Mutating a minibinder against an LTD domain-containing protein

The surface covered here is mostly beta strand, with neighboring loops and a little helix, and mixes hydrophobic and charged side chains. It belongs to an LTD domain-containing protein from a marine sediment metagenome. All structures and binding effects below are model predictions, not experimental findings.

Target sequence, possibly a single domain: MDITKFLALWGAIFSTIAITWNIFRDVNDKGKLKIDAMIGEMVPDHTDKDYLVITITNIGRRPVLVKGWGGMKKKNVKGARGIYIIPRGLPRMLKEGEYHMEFTEDLSIISPELEKIHVWDSTGKEWKVSKKNLKCLFKDVQKINPDKNE

Starting binder, 78 residues: GYDPARNAIDRDDPDYAPLRRAAAELAATMVPDPDRYEVLPARIEVGGRRFYVDFLFEPAEDGEPRSEATAQIILRPA

Predicted starting complex, target first:
Amino acid sequence: MDITKFLALWGAIFSTIAITWNIFRDVNDKGKLKIDAMIGEMVPDHTDKDYLVITITNIGRRPVLVKGWGGMKKKNVKGARGIYIIPRGLPRMLKEGEYHMEFTEDLSIISPELEKIHVWDSTGKEWKVSKKNLKCLFKDVQKINPDKNE
Amino acid sequence: GYDPARNAIDRDDPDYAPLRRAAAELAATMVPDPDRYEVLPARIEVGGRRFYVDFLFEPAEDGEPRSEATAQIILRPA
């Protein structure tokens, strides 16, 4: 008598755990990119320049075909809003845990009009550099060009 | 994950020039694929400090054989 109720209770508990685990696993079983940006120097020093460098890391569990990156200006700012940066090693497949780096010498992209820096994949999905990271970029660019306060 | 702040160094830092020299020496020992853009990570220790750098090797330019490693490493100025 108590065995039948006991077994039914344990069955319900294990079924709930299994379903919850499967849902959690399915939600996390996808490609996911983390984008980090910095101002960096490249050596050897042929010309002493500062570069905008982004690192694209697949922190998800599925491969991602990364197609491009660039910037977007704020809406209602004068001129074209899109900033395309010619890639050096994209398109590129990133497997789980792999990373790739892109760079540009054009620091003018880091301006008060900039809304975002983003990367897009083969499915059209977009990932962005965080707002905190963008603030750091603005500070770093100001250190390099203090007389150009725009 | 990747943390670019761990590579921060001022140009006035006494380890800056030694770091650049150590990086150049290390890059000279690498043999990247001449036909591809490659990013190769490395660790360099200078003055008891550890730096995690990335060597960027661009493909050989059209019509030019790659005769030496052309590496660029990324250092974050503080």
């Amino acid at each position: 008598m108590d065995i039948t109720k006991f077994l039914a209770l344990w069955g319900a508990i294990f079924s709930t755990i299994a379903i919850t685990w499967n849902i959690f696993r399915d939600v996390n079983d996808k490609g996911k990119l983390k984008i980090d940006a910095m101002i960096g120097e490249m050596v050897p020093d042929h010309t002493d320049k500062d570069y905008l460098v982004i690192t694209i890391t697949n922190i998800g569990r599925r491969p991602v075909l990364v197609k491009g990156w660039g910037g977007m200006k704020k809406k209602n700012v004068k001129g074209a809003r899109g900033i395309y940066i010619i890639p050096r090693g994209l398109p590129r497949m990133l497997k789980e845990g792999e990373y790739h780096m892109e760079f540009t010498e054009d620091l003018s992209i880091i301006s008060p009009e900039l809304e975002k820096i983003h990367v897009w994949d083969s499915t059209g999905k977009e990932w962005k550099v965080s707002k905190k990271n963008l603030k750091c970029l603005f500070k770093d660019v100001q250190k390099i060009n203090p007389d150009k306060n725009e | 994950g990747y943390d670019p702040a761990r590579n921060a160094i001022d140009r006035d830092d006494p380890d800056y020039a030694p770091l650049r020299r150590a990086a150049a020496e290390l890059a000279a020992t690498m043999v990247p694929d001449p036909d591809r853009y490659e990013v190769l990570p490395a660790r360099i220790e200078v003055g008891g400090r550890r730096f995690y750098v990335d060597f960027l090797f661009e493909p050989a330019e059209d019509g030019e054989p790659r005769s030496e490693a052309t590496a660029q490493i990324i250092l974050r100025p503080a």

Mutations are always in the binder. Each candidate is made from, and compared with, the best design so far, called the parent sequence.

What does D3Y/A23V/I73G/P77R do to the starting binder, which has no reliable pose and so no contacts to assign? It is predicted to stabilize the complex greatly and becomes the parent sequence. Gly73 and Arg77 make backbone hydrogen bonds with target Val43 and Ile39. Arg77 also packs on target Ile39 and Ile144 and forms a salt bridge with Asp50. Val23 rests on target Val43, while Tyr3 has no steady partner. Replacing proline, which lacks a backbone NH, may help the strands pair, though no mutation is tested alone.

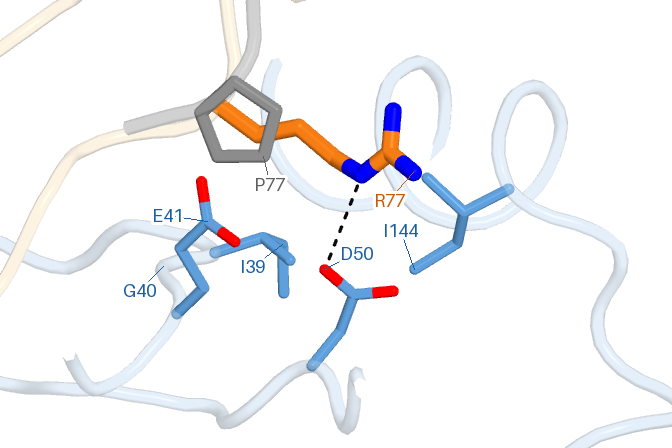
P77R near target Ile39, Glu41, Asp50 and Ile144, with the old side chain gray, the new one orange and target residues blue. In every panel, a dashed line is a polar contact in that particular model; the description keeps to bonds found in a majority of the models.

How does Y16H/P41W/D54W fare? Tyr16 hydrogen-bonds to target Glu41, Pro41 grazes target Tyr99, and Asp54 hydrogen-bonds to Tyr99 and packs on it and target Met101. The result is a large predicted loss, with no dependable pose. Two tryptophans may crowd the area around Tyr99.

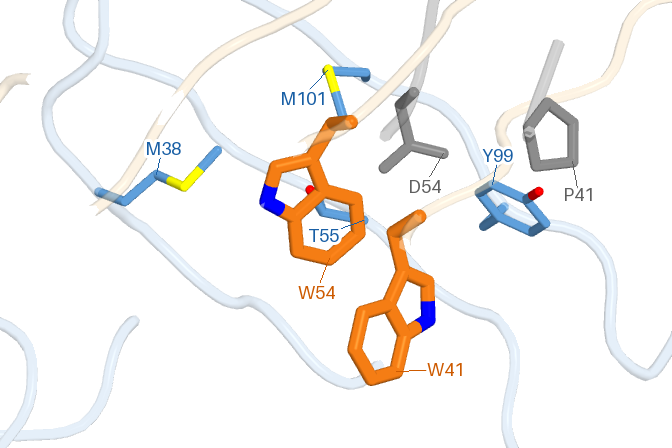
D54W and P41W near target Tyr99 and Met101.

What about D54N/Q72R/L75I? Besides Asp54, this changes Gln72, which touches target Met42 and the Pro44 backbone, and Leu75, which pairs with the backbone of target Glu41 and packs on Val43. It is predicted to improve binding and is carried forward. Asn54 and Ile75 keep the old contacts, and Arg72 lies along target Met42, Val43 and Pro44. That wider packing may help, as may isoleucine's preference for strands.

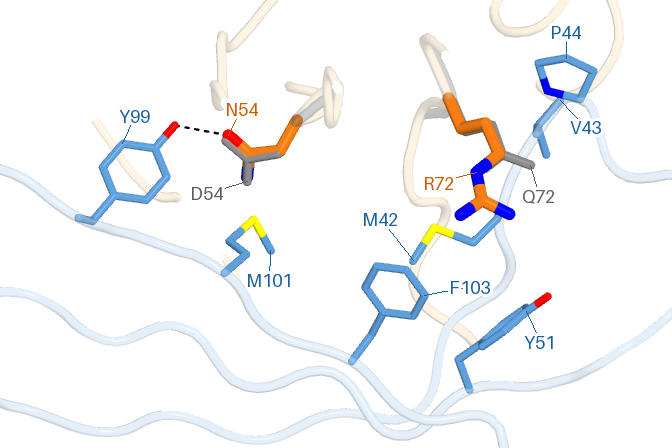
Q72R and D54N near target Met42, Val43, Pro44, Tyr99 and Met101.

What follows from Y2F/R72S/G73I/I74L? Tyr2 has no steady contact, Arg72 packs as just described, Gly73 pairs with target Val43, and Ile74 touches target Met42, Val53 and Met101. The complex is predicted to be strongly destabilized, and no clear pose emerges. Serine likely sacrifices packing, and position 73 regains the isoleucine of the unposed starting binder.

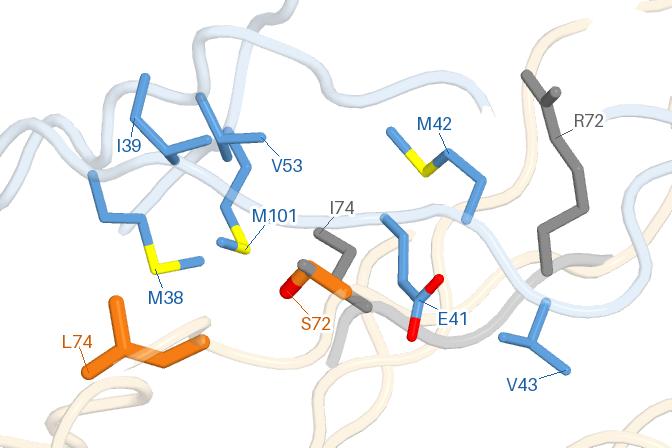
R72S and I74L near target Met42, Val43, Val53 and Met101.

How does R20E/A24S/E58F compare? Arg20 forms a salt bridge with target Glu41 and packs on Val43, Ala24 grazes target Val43 and Pro44, and Glu58 forms a salt bridge with target Arg88 and packs on Phe103. It is predicted to be very harmful, leaving the pose uncertain. Neither salt bridge can survive, and Glu20 would probably repel target Glu41.

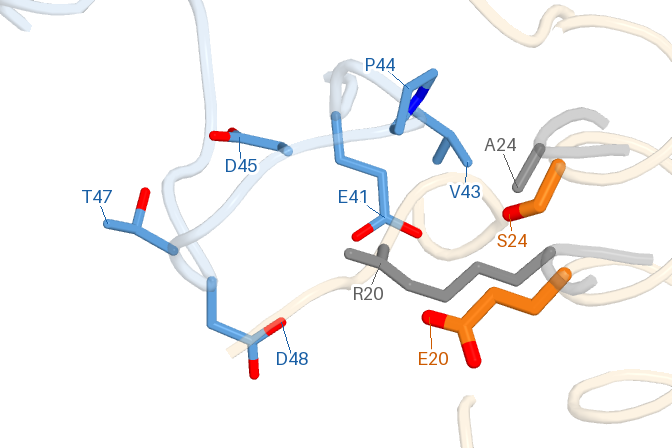
R20E and A24S near target Glu41, Val43 and Pro44.

What happens with R6P/E61P/I74V, where loop residues Arg6 and Glu61 lack steady contacts and Ile74 sits on target Met42, Val53 and Met101? This predicted gain becomes the parent sequence. Pro6 packs on target Met38, and Tyr3 now reaches target Thr55 and Tyr99. Val74 keeps only target Met42, and Pro61 has no partner. The prolines may stiffen their loops, with Pro6 settling the N-terminus onto the target.

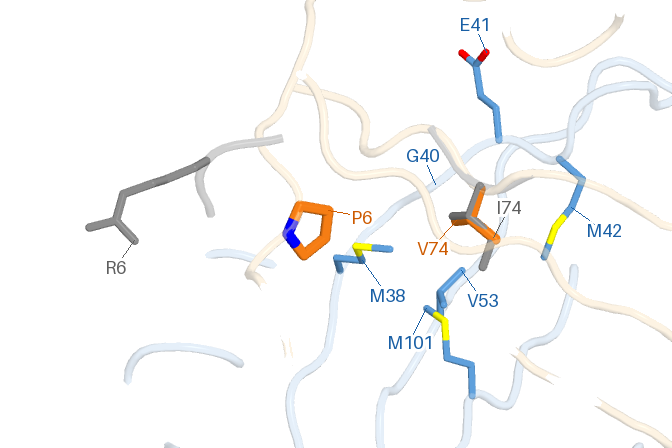
I74V and R6P near target Met38, Met42, Val53 and Met101.

What is the effect of Y37F/A60P/R76A? Tyr37 packs on target Arg88, Gly89 and His100 and hydrogen-bonds to Arg92 and the Met101 backbone. Ala60 has no steady contact, and Arg76 lies on target Met38. The candidate is predicted to be harmless but no better, so the parent sequence stays. Phe37 trades the bond to target Met101 for packing on Phe103, Ala76 still touches Met38, and Pro60 remains free. A few contacts fade elsewhere, so gains and losses may cancel.

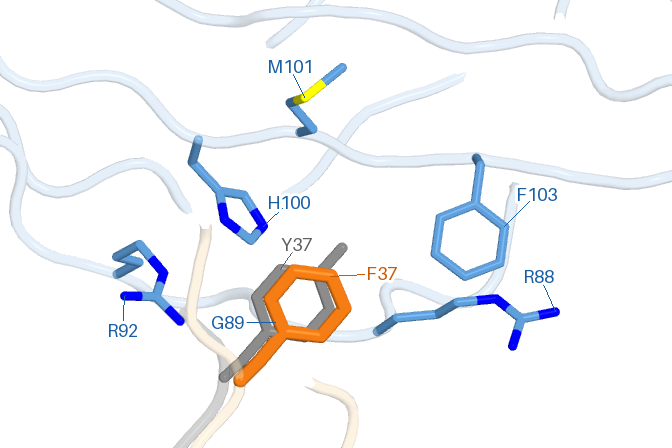
Y37F near target Arg88, Gly89, Arg92, His100, Met101 and Phe103.

And Y3D/Y37F/I75V, which alters Tyr37 again, Tyr3 on target Thr55 and Tyr99, and Ile75 on target Glu41 and Val43? Binding is predicted to be severely impaired, with no settled pose. Since Phe37 was just tolerated, the lost ring at position 3 or the shorter side chain at 75 is the likelier cause.

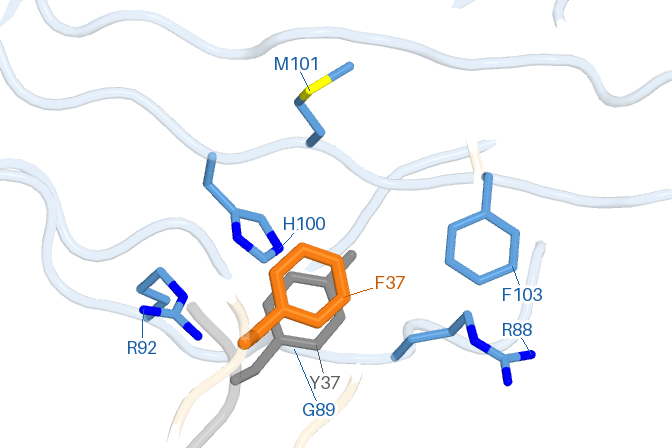
Y37F beside target Arg88, Gly89, His100 and Phe103.

What does Y3N/E58H/I75S do, replacing the same Tyr3 and Ile75 along with Glu58, the partner of target Arg88? It brings a large predicted loss and a different pose. Asn3 grazes target Asp140, His58 lands on target Met42, and Ser75 has no steady contact. Altering three separate anchors probably leaves too little to hold the original arrangement.

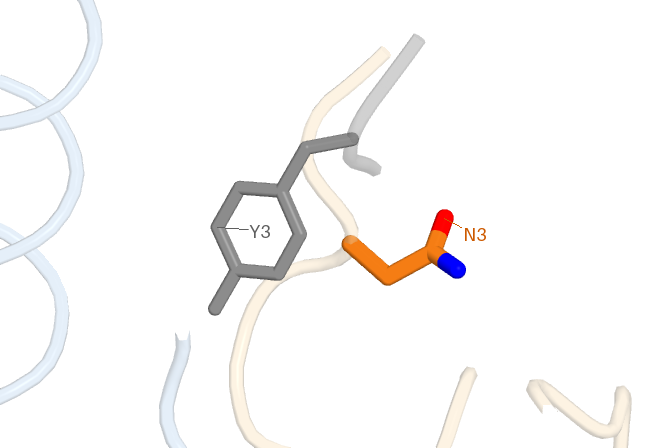
Close-up of Y3N in the binder.

How does Y3A/E58Y/P65I/I75R turn out, changing those three interface residues plus Pro65, which has no steady contact? It is predicted to destabilize the complex sharply, and the binder cannot be reliably placed. Alanine offers little packing, tyrosine cannot form the salt bridge, and arginine may be a poor match for target Val43.

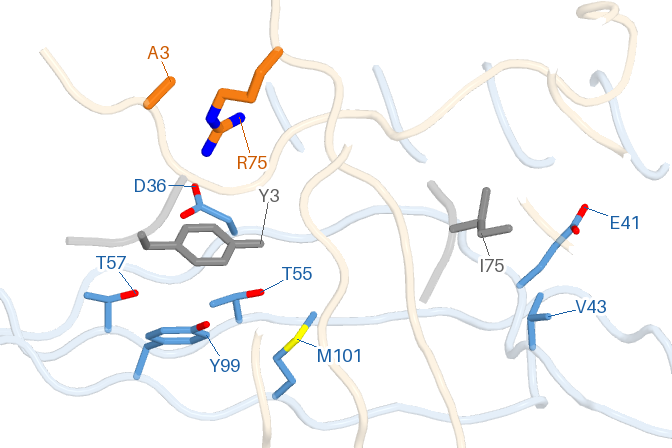
I75R and Y3A near target Glu41, Val43, Thr55 and Tyr99.

What about E38W/I75F/A78E, where Glu38 and Ala78 only brush target Arg92 and Lys143, and Ile75 packs on target Val43? The predicted loss is large. Phe75 keeps the backbone pairing and packs on target Glu41 and Val43, but Trp38 and Glu78 find no steady partners. Contacts with target Thr55, Tyr99 and Pro44 drop away as others form with Phe103. Added bulk may nudge the binder, but the contacts do not clearly explain so large a loss.

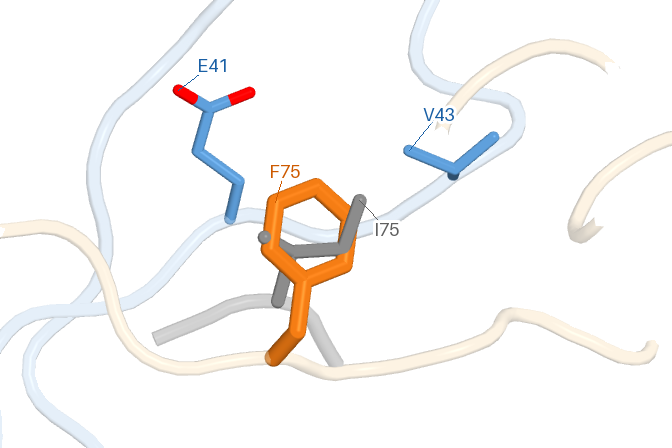
I75F near target Glu41 and Val43.

What comes of R11M/A71V/R76D/R77H? Arg11 forms salt bridges with target Glu41 and Asp50, Ala71 grazes target Pro44, Arg76 packs on target Met38, and Arg77 holds target Ile39, Asp50 and Ile144. It is predicted to impair binding greatly, and the pose shifts. Met11 and His77 lose their partners, Val71 and Asp76 only skim the target, and the salt bridge to target Arg88 breaks. Stripping positive charge from beside an acidic patch is a likely cause.

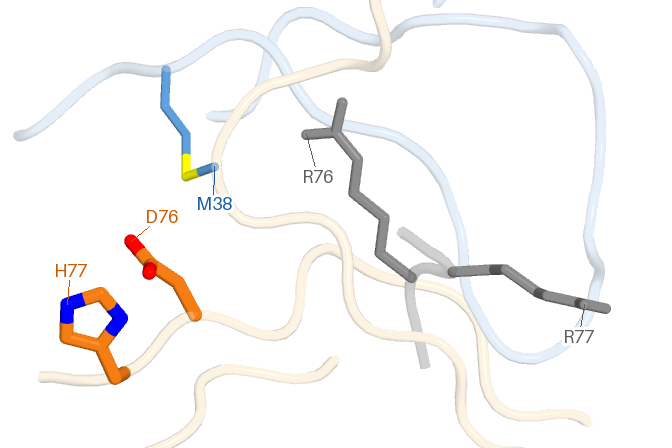
R77H and R76D, shown with target Met38.

How does Y3F/P41L/V74W fare, with Tyr3 on target Thr55 and Tyr99, Pro41 just reaching Tyr99, and Val74 on target Met42? It is predicted to be very harmful. Trp74 touches target Glu41, Met42, Tyr51, Val53, Met101 and Phe103, Phe3 keeps only Tyr99, and Leu41 still just reaches it. Meanwhile binder Asn54 loses Tyr99 and binder Leu56 loses Met42. The big ring may win its contacts by displacing neighbors.

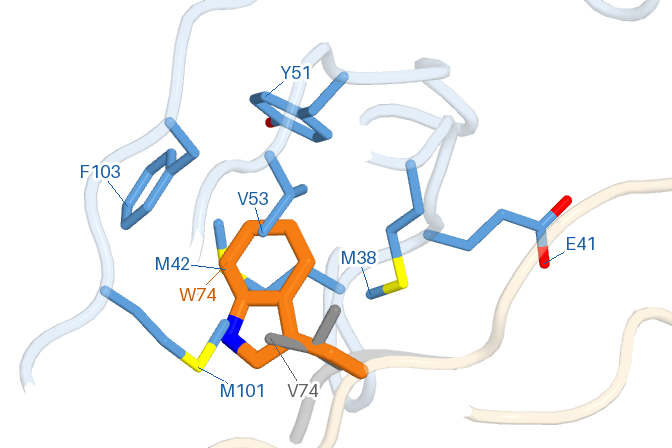
V74W near target Met42, Tyr51, Val53, Met101 and Phe103.

What does Y37F/Y52N/F57L do, combining Tyr37, by target Arg88 and His100, with two strand residues that lack steady target contacts? It is predicted to be helpful and becomes the parent sequence. Phe37 again adds target Phe103, while Asn52 and Leu57 stay off the interface. Binder Tyr3 gains target Asp36, and Arg77 shifts its packing from Asp50 to Glu41. Phe37 brought no net gain earlier, so the other mutations may contribute through the binder's fold.

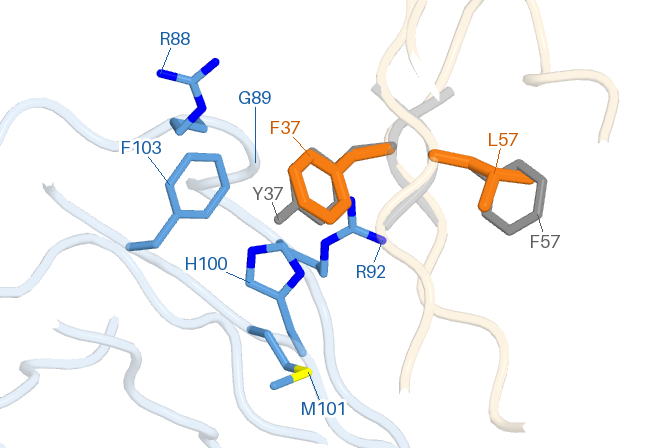
Y37F and F57L, shown with target Arg88, His100 and Phe103.

What happens with V39T/E58Y/I75R, when Val39 packs on target Tyr99 and Met101, Glu58 pairs with target Arg88, and Ile75 covers target Val43? A steep loss is predicted, with no trustworthy pose. E58Y and I75R already appeared together in a losing candidate, and threonine would add polarity to a hydrophobic contact.

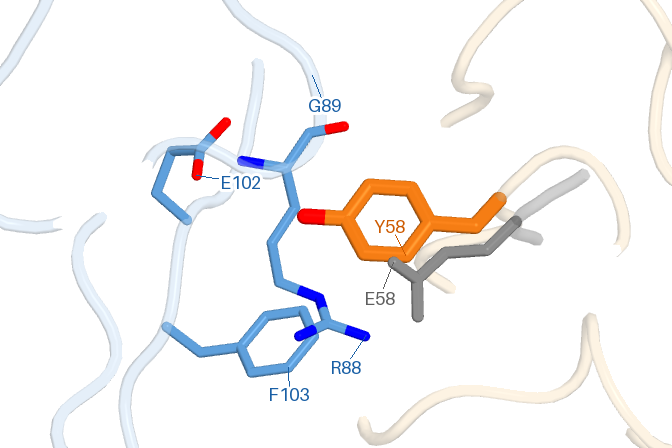
E58Y near target Arg88 and Phe103.

What is the effect of A24E/L56Q/E58K? Ala24 grazes target Val43 and Pro44, Leu56 packs on target Met42, Met101 and Phe103, and Glu58 pairs with target Arg88. The complex is predicted to be heavily destabilized and has no clear pose. Glutamine probably suits that hydrophobic cluster poorly, and Lys58 would face a like charge.

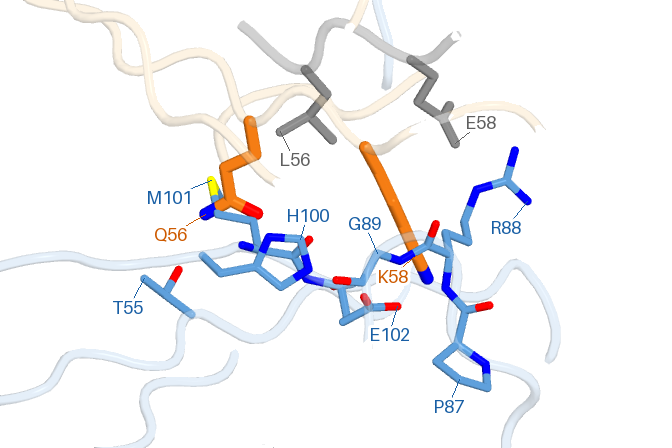
L56Q and E58K near target Arg88, His100 and Met101.

The best design is the Y37F/Y52N/F57L candidate, predicted to bind far better than the start, with a confidently modelled interface.

Final sequence: GYYPAPNAIDRDDPDYAPLRRAVAELAATMVPDPDRFEVLPARIEVGGRRFNVNFLLEPAPDGEPRSEATARGVIRRA

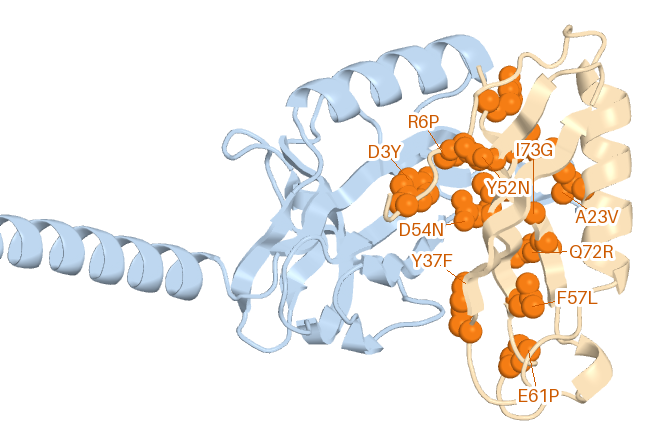
The final complex, with the target pale blue, the binder pale orange and side chains that differ from the start as orange spheres.

The predictions favor a binder that pairs its backbone with target Ile39, Glu41 and Val43, here through Arg77, Ile75 and Gly73. They favor modest hydrophobic side chains at binder positions 23 and 75 against target Val43, and at 39, 56 and 74 across the patch formed by target Met42, Tyr99, Met101 and Phe103. Aromatic rings suit binder positions 3 and 37, proline suits 6, and a small hydrogen-bonding residue suits 54. Binder arginines 11, 20 and 77 complement target Glu41 and Asp50, while binder Glu58 meets target Arg88.

They disfavor removing or reversing those charges, making the hydrophobic contacts polar, and adding bulky rings at binder positions 54, 74 or 75. Because the mutations always come in groups, these preferences remain inferences.